Student: The target is a thioredoxin domain-containing protein from Aurunvirus.

Target sequence: MTNSTQFKYRVVFFKQPTCVACETMKPIWVEVANKICEEYPHYNVGFGEWDVTSDDWEFCDKIECDGTPNFAVFDEEGILLGINTEGMLAAGQLKDFIITSIEK

Starting nanobody: QVQLQESGGGLVQPGGSLRLSCAASGLISSVLADSWYRQAPGKERELVATTILGGRFIQYADSVKGRFTISRDNAKNTVSLQMNSLKPEDTAVYYCNLKAFEGLSIEDYWGQGTQVTVSS

The predicted pose of the binder on its target:
Amino acid sequence: MTNSTQFKYRVVFFKQPTCVACETMKPIWVEVANKICEEYPHYNVGFGEWDVTSDDWEFCDKIECDGTPNFAVFDEEGILLGINTEGMLAAGQLKDFIITSIEK
Amino acid sequence: QVQLQESGGGLVQPGGSLRLSCAASGLISSVLADSWYRQAPGKERELVATTILGGRFIQYADSVKGRFTISRDNAKNTVSLQMNSLKPEDTAVYYCNLKAFEGLSIEDYWGQGTQVTVSS
């Protein structure tokens, strides 16, 4: 395909530099991304971080993100499939949230 | 190795217009966001405009709302910033930024910057 490779689903980790829970969440985020790529390669899921302090609060507010860490799942067209505002998650909780959002 | 190249900067009178372009070359994965930042002398770099998730979300700094428009041309792999009603306080070096999904992370790519000067 000569077009850019496009992830079928995209997960965004909303974070900020002063968030202690976000720092604790980083290794969990990496672990879950690896597990999803291994167990669900056909979903072609991309993972990205968004710093809410860089004048980007409107993105977070637009999808009803209410703090950090928060997590959102989008499809290929950018439609919000799920948002989790519970804060810090265990690896199993984050993985379950992501897969449930994709499979609804 | 992604490379970004800005163009379109220059000297313009107050009230004038400029159109900045940022061309990306190299292999680029899915884009999270395209942004323009600017840095005036003695100030920190600030976000000017960003388009997120293929234009699903667009954000502008309050100081440029209604005057600047960010857009992306996927066929040409370029991002543009149309700057209208320019003011002396818009004088800065403008940088394009691309955030792309690379493997299991987000990578930032930056252009070298282009000077915009608004002066009578």

Tutor: Every structure and effect on binding here is predicted by a model, not measured.

Student: What does Phe101Tyr + Leu104Gln do?

Tutor: It is predicted to be damaging. In CDR3, Tyr101 keeps the old ring's contacts, while Gln104 stays against target Ala33 and gains a backbone hydrogen bond to target Trp29. Added polarity may be unwelcome, but the contacts don't explain the loss.

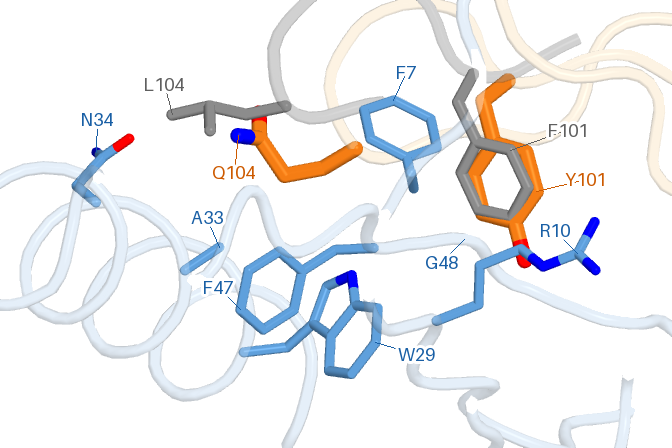
Phe101Tyr + Leu104Gln near target Phe7, Trp29 and Ala33, with old side chains gray, new ones orange and target residues blue. Throughout, dashed lines are the polar contacts of just the one model drawn; the description keeps to bonds found in a majority of the models.

Student: And Val31Ile, in CDR1?

Tutor: The swap is predicted to be neutral. Valine only grazes target Arg10. Isoleucine hydrogen-bonds to it through the backbone, but binder Ala33 loses target Trp50. The parent sequence stays.

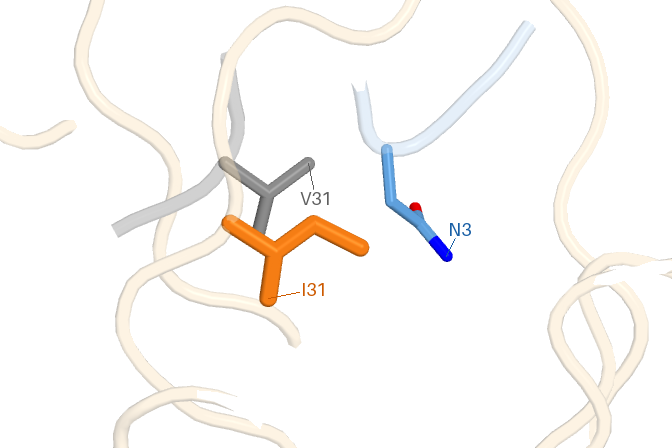
Val31Ile with target Asn3.

Student: What about Ser105Gly?

Tutor: This candidate is predicted to be tolerated and isn't kept. A faint CDR3 contact with target Phe47 becomes a hydrogen bond between backbones, without overall benefit.

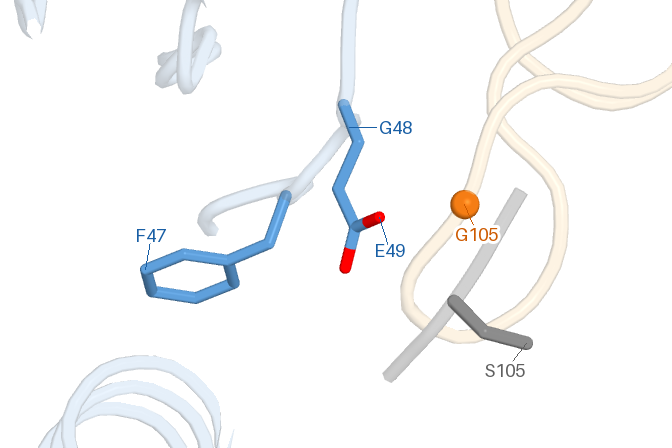
Ser105Gly beside target Phe47, Gly48 and Glu49.

Student: How does Ser30Phe + Gln59Asn fare?

Tutor: Together they are predicted to be damaging. Phe30 rests against target Thr5 and Phe7 but loses serine's hydrogen bonds to their backbone. In CDR2, the shorter Asn59 gives up target Asp55 and Glu58 for Lys62. Either loss could be responsible.

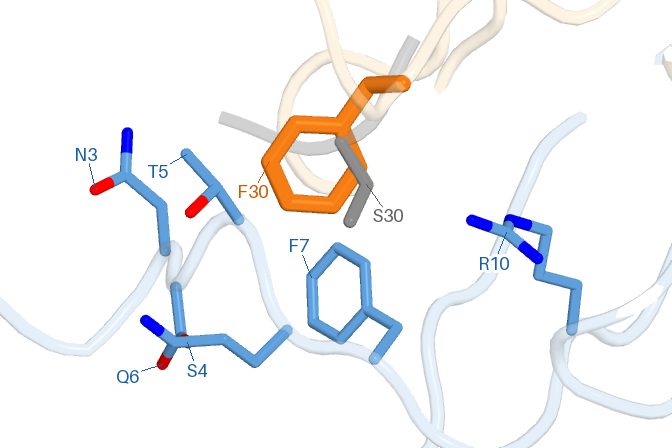
Ser30Phe among target Thr5, Gln6, Phe7 and Arg10.

Student: And Phe101Pro + Ser105Leu?

Tutor: That pair is predicted to be damaging. The binder can't be placed reliably, so its new contacts are unknown. Proline removes the ring lying against target Phe7, Arg10, Phe47 and Gly48 and restricts the backbone, though Leu105 may contribute too.

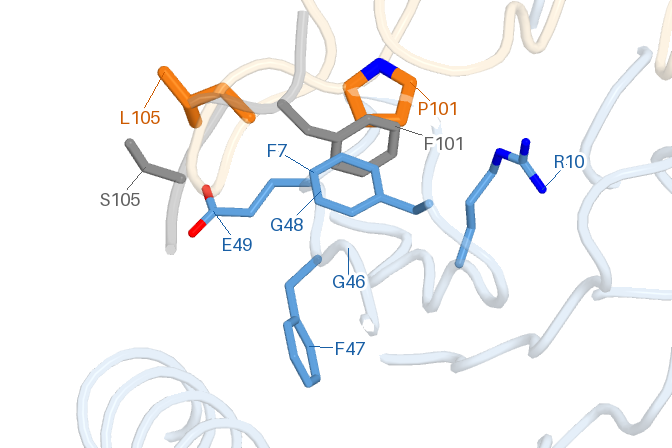
Phe101Pro + Ser105Leu with target Phe7, Arg10 and Phe47.

Student: What happens with Ser30Asp?

Tutor: It is predicted to be advantageous and enters the parent sequence. Aspartate loses the bonds to target Thr5, but keeps the one to target Phe7's backbone, touches Gln6 and forms a salt bridge with Arg10. That charge pairing probably outweighs the loss.

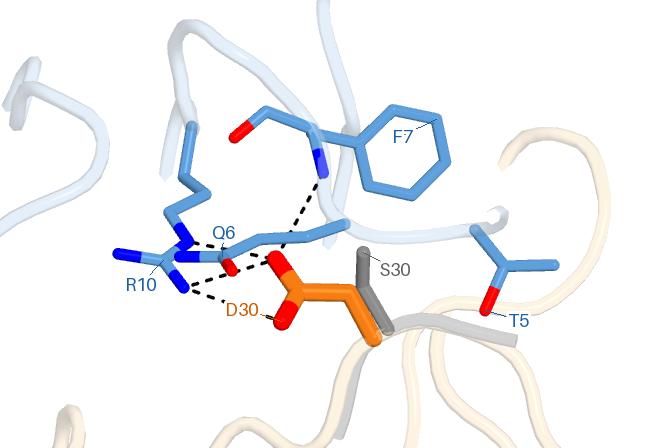
Ser30Asp with target Thr5, Gln6, Phe7 and Arg10.

Student: Then Phe101Gln?

Tutor: This is predicted to be severely damaging. Glutamine bonds to target Phe47's backbone but loses target Arg10 and Gly48, and binder Asp30 loses its bond to target Phe7. A flexible amide apparently can't replace a broad, flat ring here.

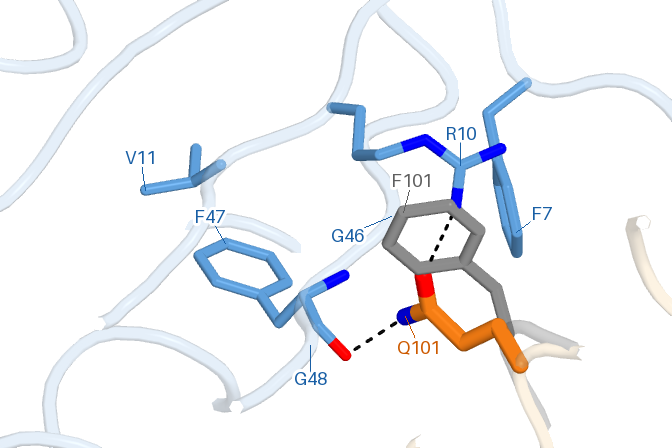
Phe101Gln near target Phe7, Arg10 and Phe47.

Student: What about Asp30Gly + Phe101Tyr?

Tutor: The candidate is predicted to be severely damaging too. Glycine forfeits the salt bridge and the bond to target Phe7, whereas tyrosine keeps phenylalanine's contacts. That points toward position 30, although Tyr101 also appears in an earlier damaging pair.

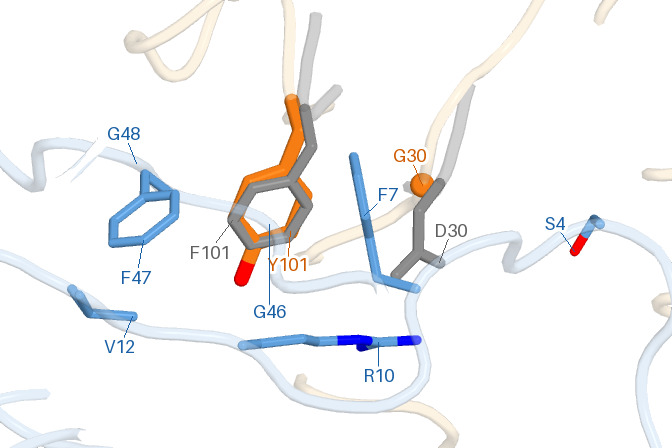
Asp30Gly + Phe101Tyr with target Phe7, Arg10 and Phe47.

Student: And Ile52Arg + Leu53Pro, in CDR2?

Tutor: They are predicted to be highly damaging, and no reliable binding arrangement emerges. The original side chains cover target Trp50, Phe59 and Phe74. A charge beside that aromatic patch, a proline in the loop, or both could be the cause.

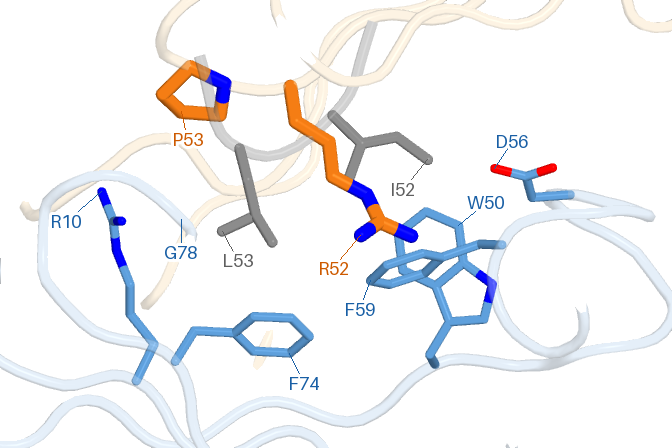
Ile52Arg + Leu53Pro overlaid on the parent's pose, near target Trp50, Phe59 and Phe74.

Student: How does Asp30Thr + Leu32Phe do?

Tutor: This pair is predicted to be advantageous, and both swaps carry forward. Thr30 trades the salt bridge for serine's earlier bonding pattern with target Thr5 and Phe7. Where leucine touched target Trp50, Phe32 also reaches target Trp57 and Phe59. Fuller aromatic packing plausibly helps, but neither swap is tested alone.

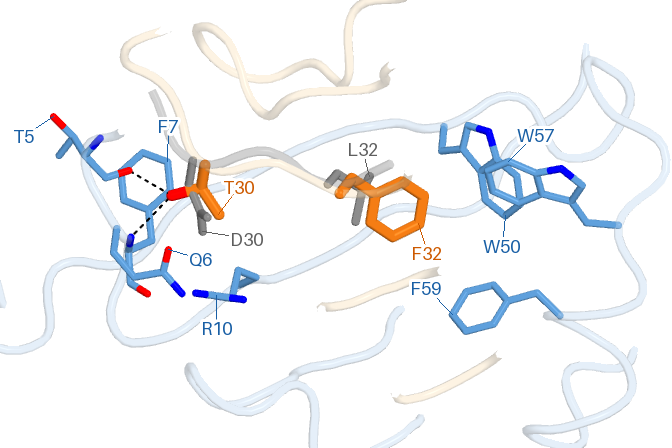
Asp30Thr + Leu32Phe with target Thr5, Phe7, Trp50, Trp57 and Phe59.

Student: What does Thr50Met change?

Tutor: It is predicted to be tolerated, leaving the parent sequence unchanged. This CDR2 position and its neighbors lose target Trp57, while binder Leu47 and Gln59 pick up target Asp55. The shifts may cancel.

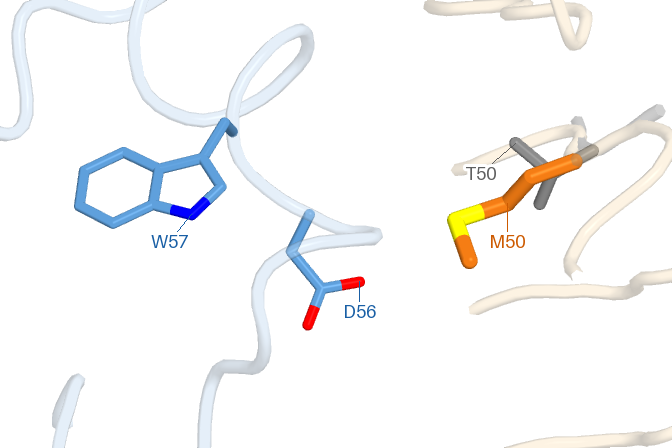
Thr50Met beside target Asp56 and Trp57.

Student: And Gly26Ala?

Tutor: Alanine is predicted to be damaging. Neither residue makes lasting contact with the target, so contacts offer no explanation. Perhaps CDR1 needs glycine's backbone freedom.

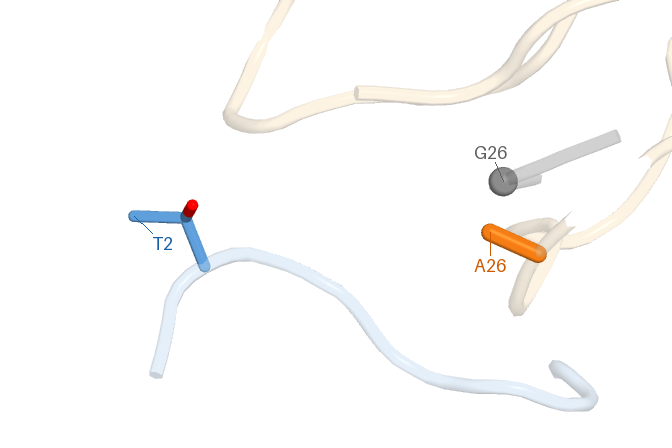
Gly26Ala with target Thr2.

Student: What about Ile52Tyr?

Tutor: Predicted to be advantageous, this swap joins the parent sequence. Tyrosine keeps target Phe59, exchanges Trp57 for Trp50 and hydrogen-bonds to Asp56. Its ring and hydroxyl seem to suit an aromatic patch with an acidic rim. Binder Leu47 and Gln59 also gain target Asp55.

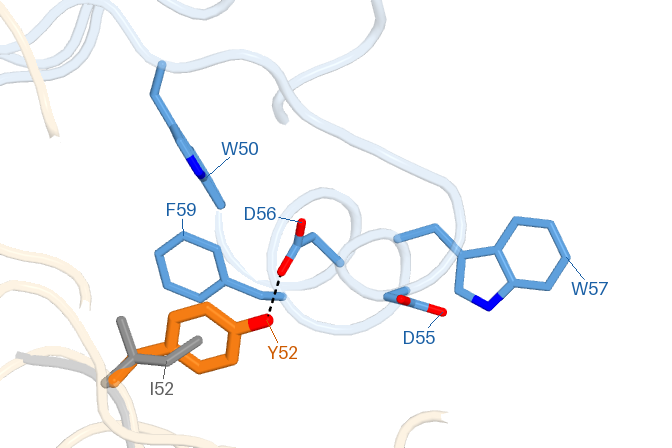
Ile52Tyr among target Trp50, Asp56, Trp57 and Phe59.

Student: And Tyr52Lys + Leu104Trp?

Tutor: The combination is predicted to be damaging. Lys52 forms a salt bridge with target Asp55 but loses the bond to Asp56. Trp104 spreads farther, onto target Asn34 and Cys37, yet loses backbone pairing with target Glu49. The new contacts apparently don't repay the losses, and either swap could be at fault.

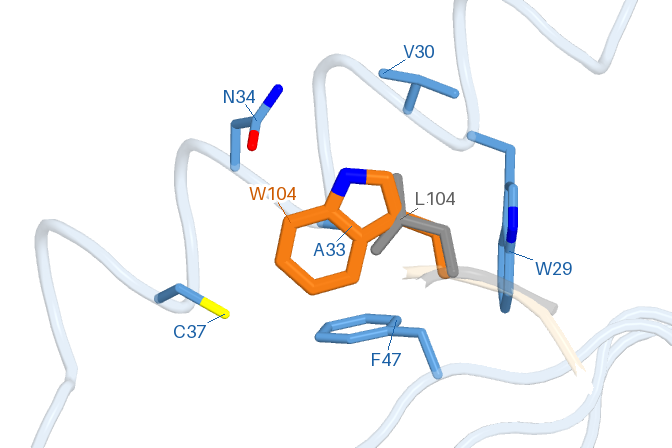
Leu104Trp against target Trp29, Ala33, Asn34 and Cys37.

Student: How about Ile28Thr, in CDR1?

Tutor: It is predicted to be damaging. Isoleucine just brushes target Thr5, and threonine gains a backbone hydrogen bond there. However, binder Tyr37 and Leu47 lose target Asp55, and binder Tyr52 switches from target Asp56 to Asp55, so the cost may be indirect.

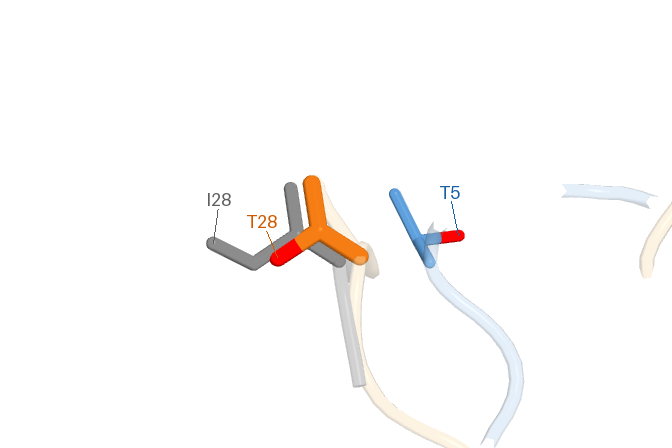
Ile28Thr beside target Thr5.

Student: What does Phe57Gln do?

Tutor: This CDR2 swap is predicted to be severely damaging. The ring lies along target Glu58, Phe59 and Lys62, while glutamine keeps only Lys62. Binder Tyr52 also loses target Trp50, suggesting that the ring helps seat the loop against this helix.

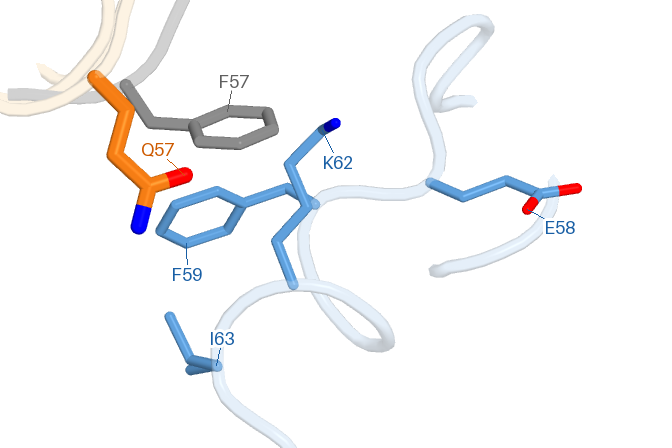
Phe57Gln along target Glu58, Phe59, Lys62 and Ile63.

Student: And Ile28Gln?

Tutor: Glutamine is predicted to be tolerated and isn't adopted. It gains the same kind of backbone bond to target Thr5 as threonine, so that bond doesn't explain their different outcomes.

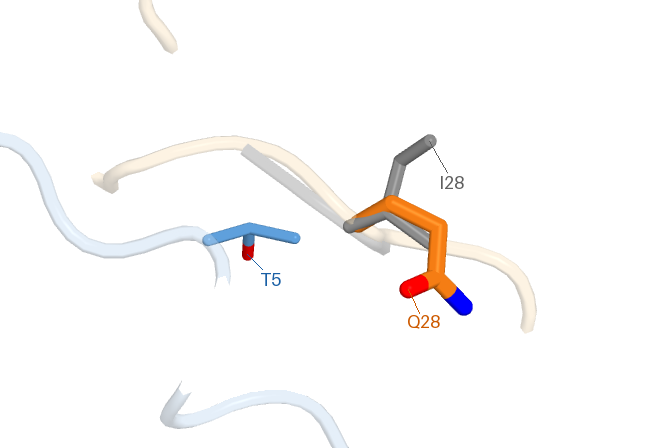
Ile28Gln beside target Thr5.

Student: Which design comes out best?

Tutor: The one carrying Ser30Thr + Leu32Phe + Ile52Tyr. It is predicted to be strongly advantageous over the start, with a confidently modelled interface.

Its sequence: QVQLQESGGGLVQPGGSLRLSCAASGLISTVFADSWYRQAPGKERELVATTYLGGRFIQYADSVKGRFTISRDNAKNTVSLQMNSLKPEDTAVYYCNLKAFEGLSIEDYWGQGTQVTVSS

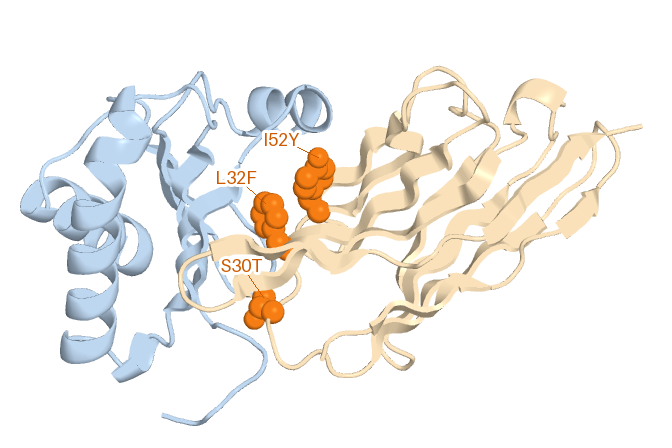
The final complex, with the target pale blue, the binder pale orange and Ser30Thr + Leu32Phe + Ile52Tyr as orange spheres.

Student: So what does this target want from a binder?

Tutor: The predictions favor hydrophobic, largely aromatic cover around target Trp50 and Phe59, supplied by binder Phe32, Tyr52, Leu53 and Phe57. At the acidic rim, they favor hydrogen bonds from binder Tyr37, Tyr52 and Gln59 to target Asp55 or Asp56.

In CDR3, they favor Phe101 against target Phe7, Arg10 and Phe47, with binder Leu104 and Ile106 pairing their backbones with target Glu49. Binder position 30 does best with a small polar side chain that bonds to the target's N-terminal loop or pairs with its Arg10.

They disfavor glutamine in place of the rings at binder positions 57 and 101, alanine at 26 and threonine at 28. Positive charge at 52, proline at 53 or 101, and glycine or phenylalanine at 30 also look risky, though that evidence comes only from paired swaps.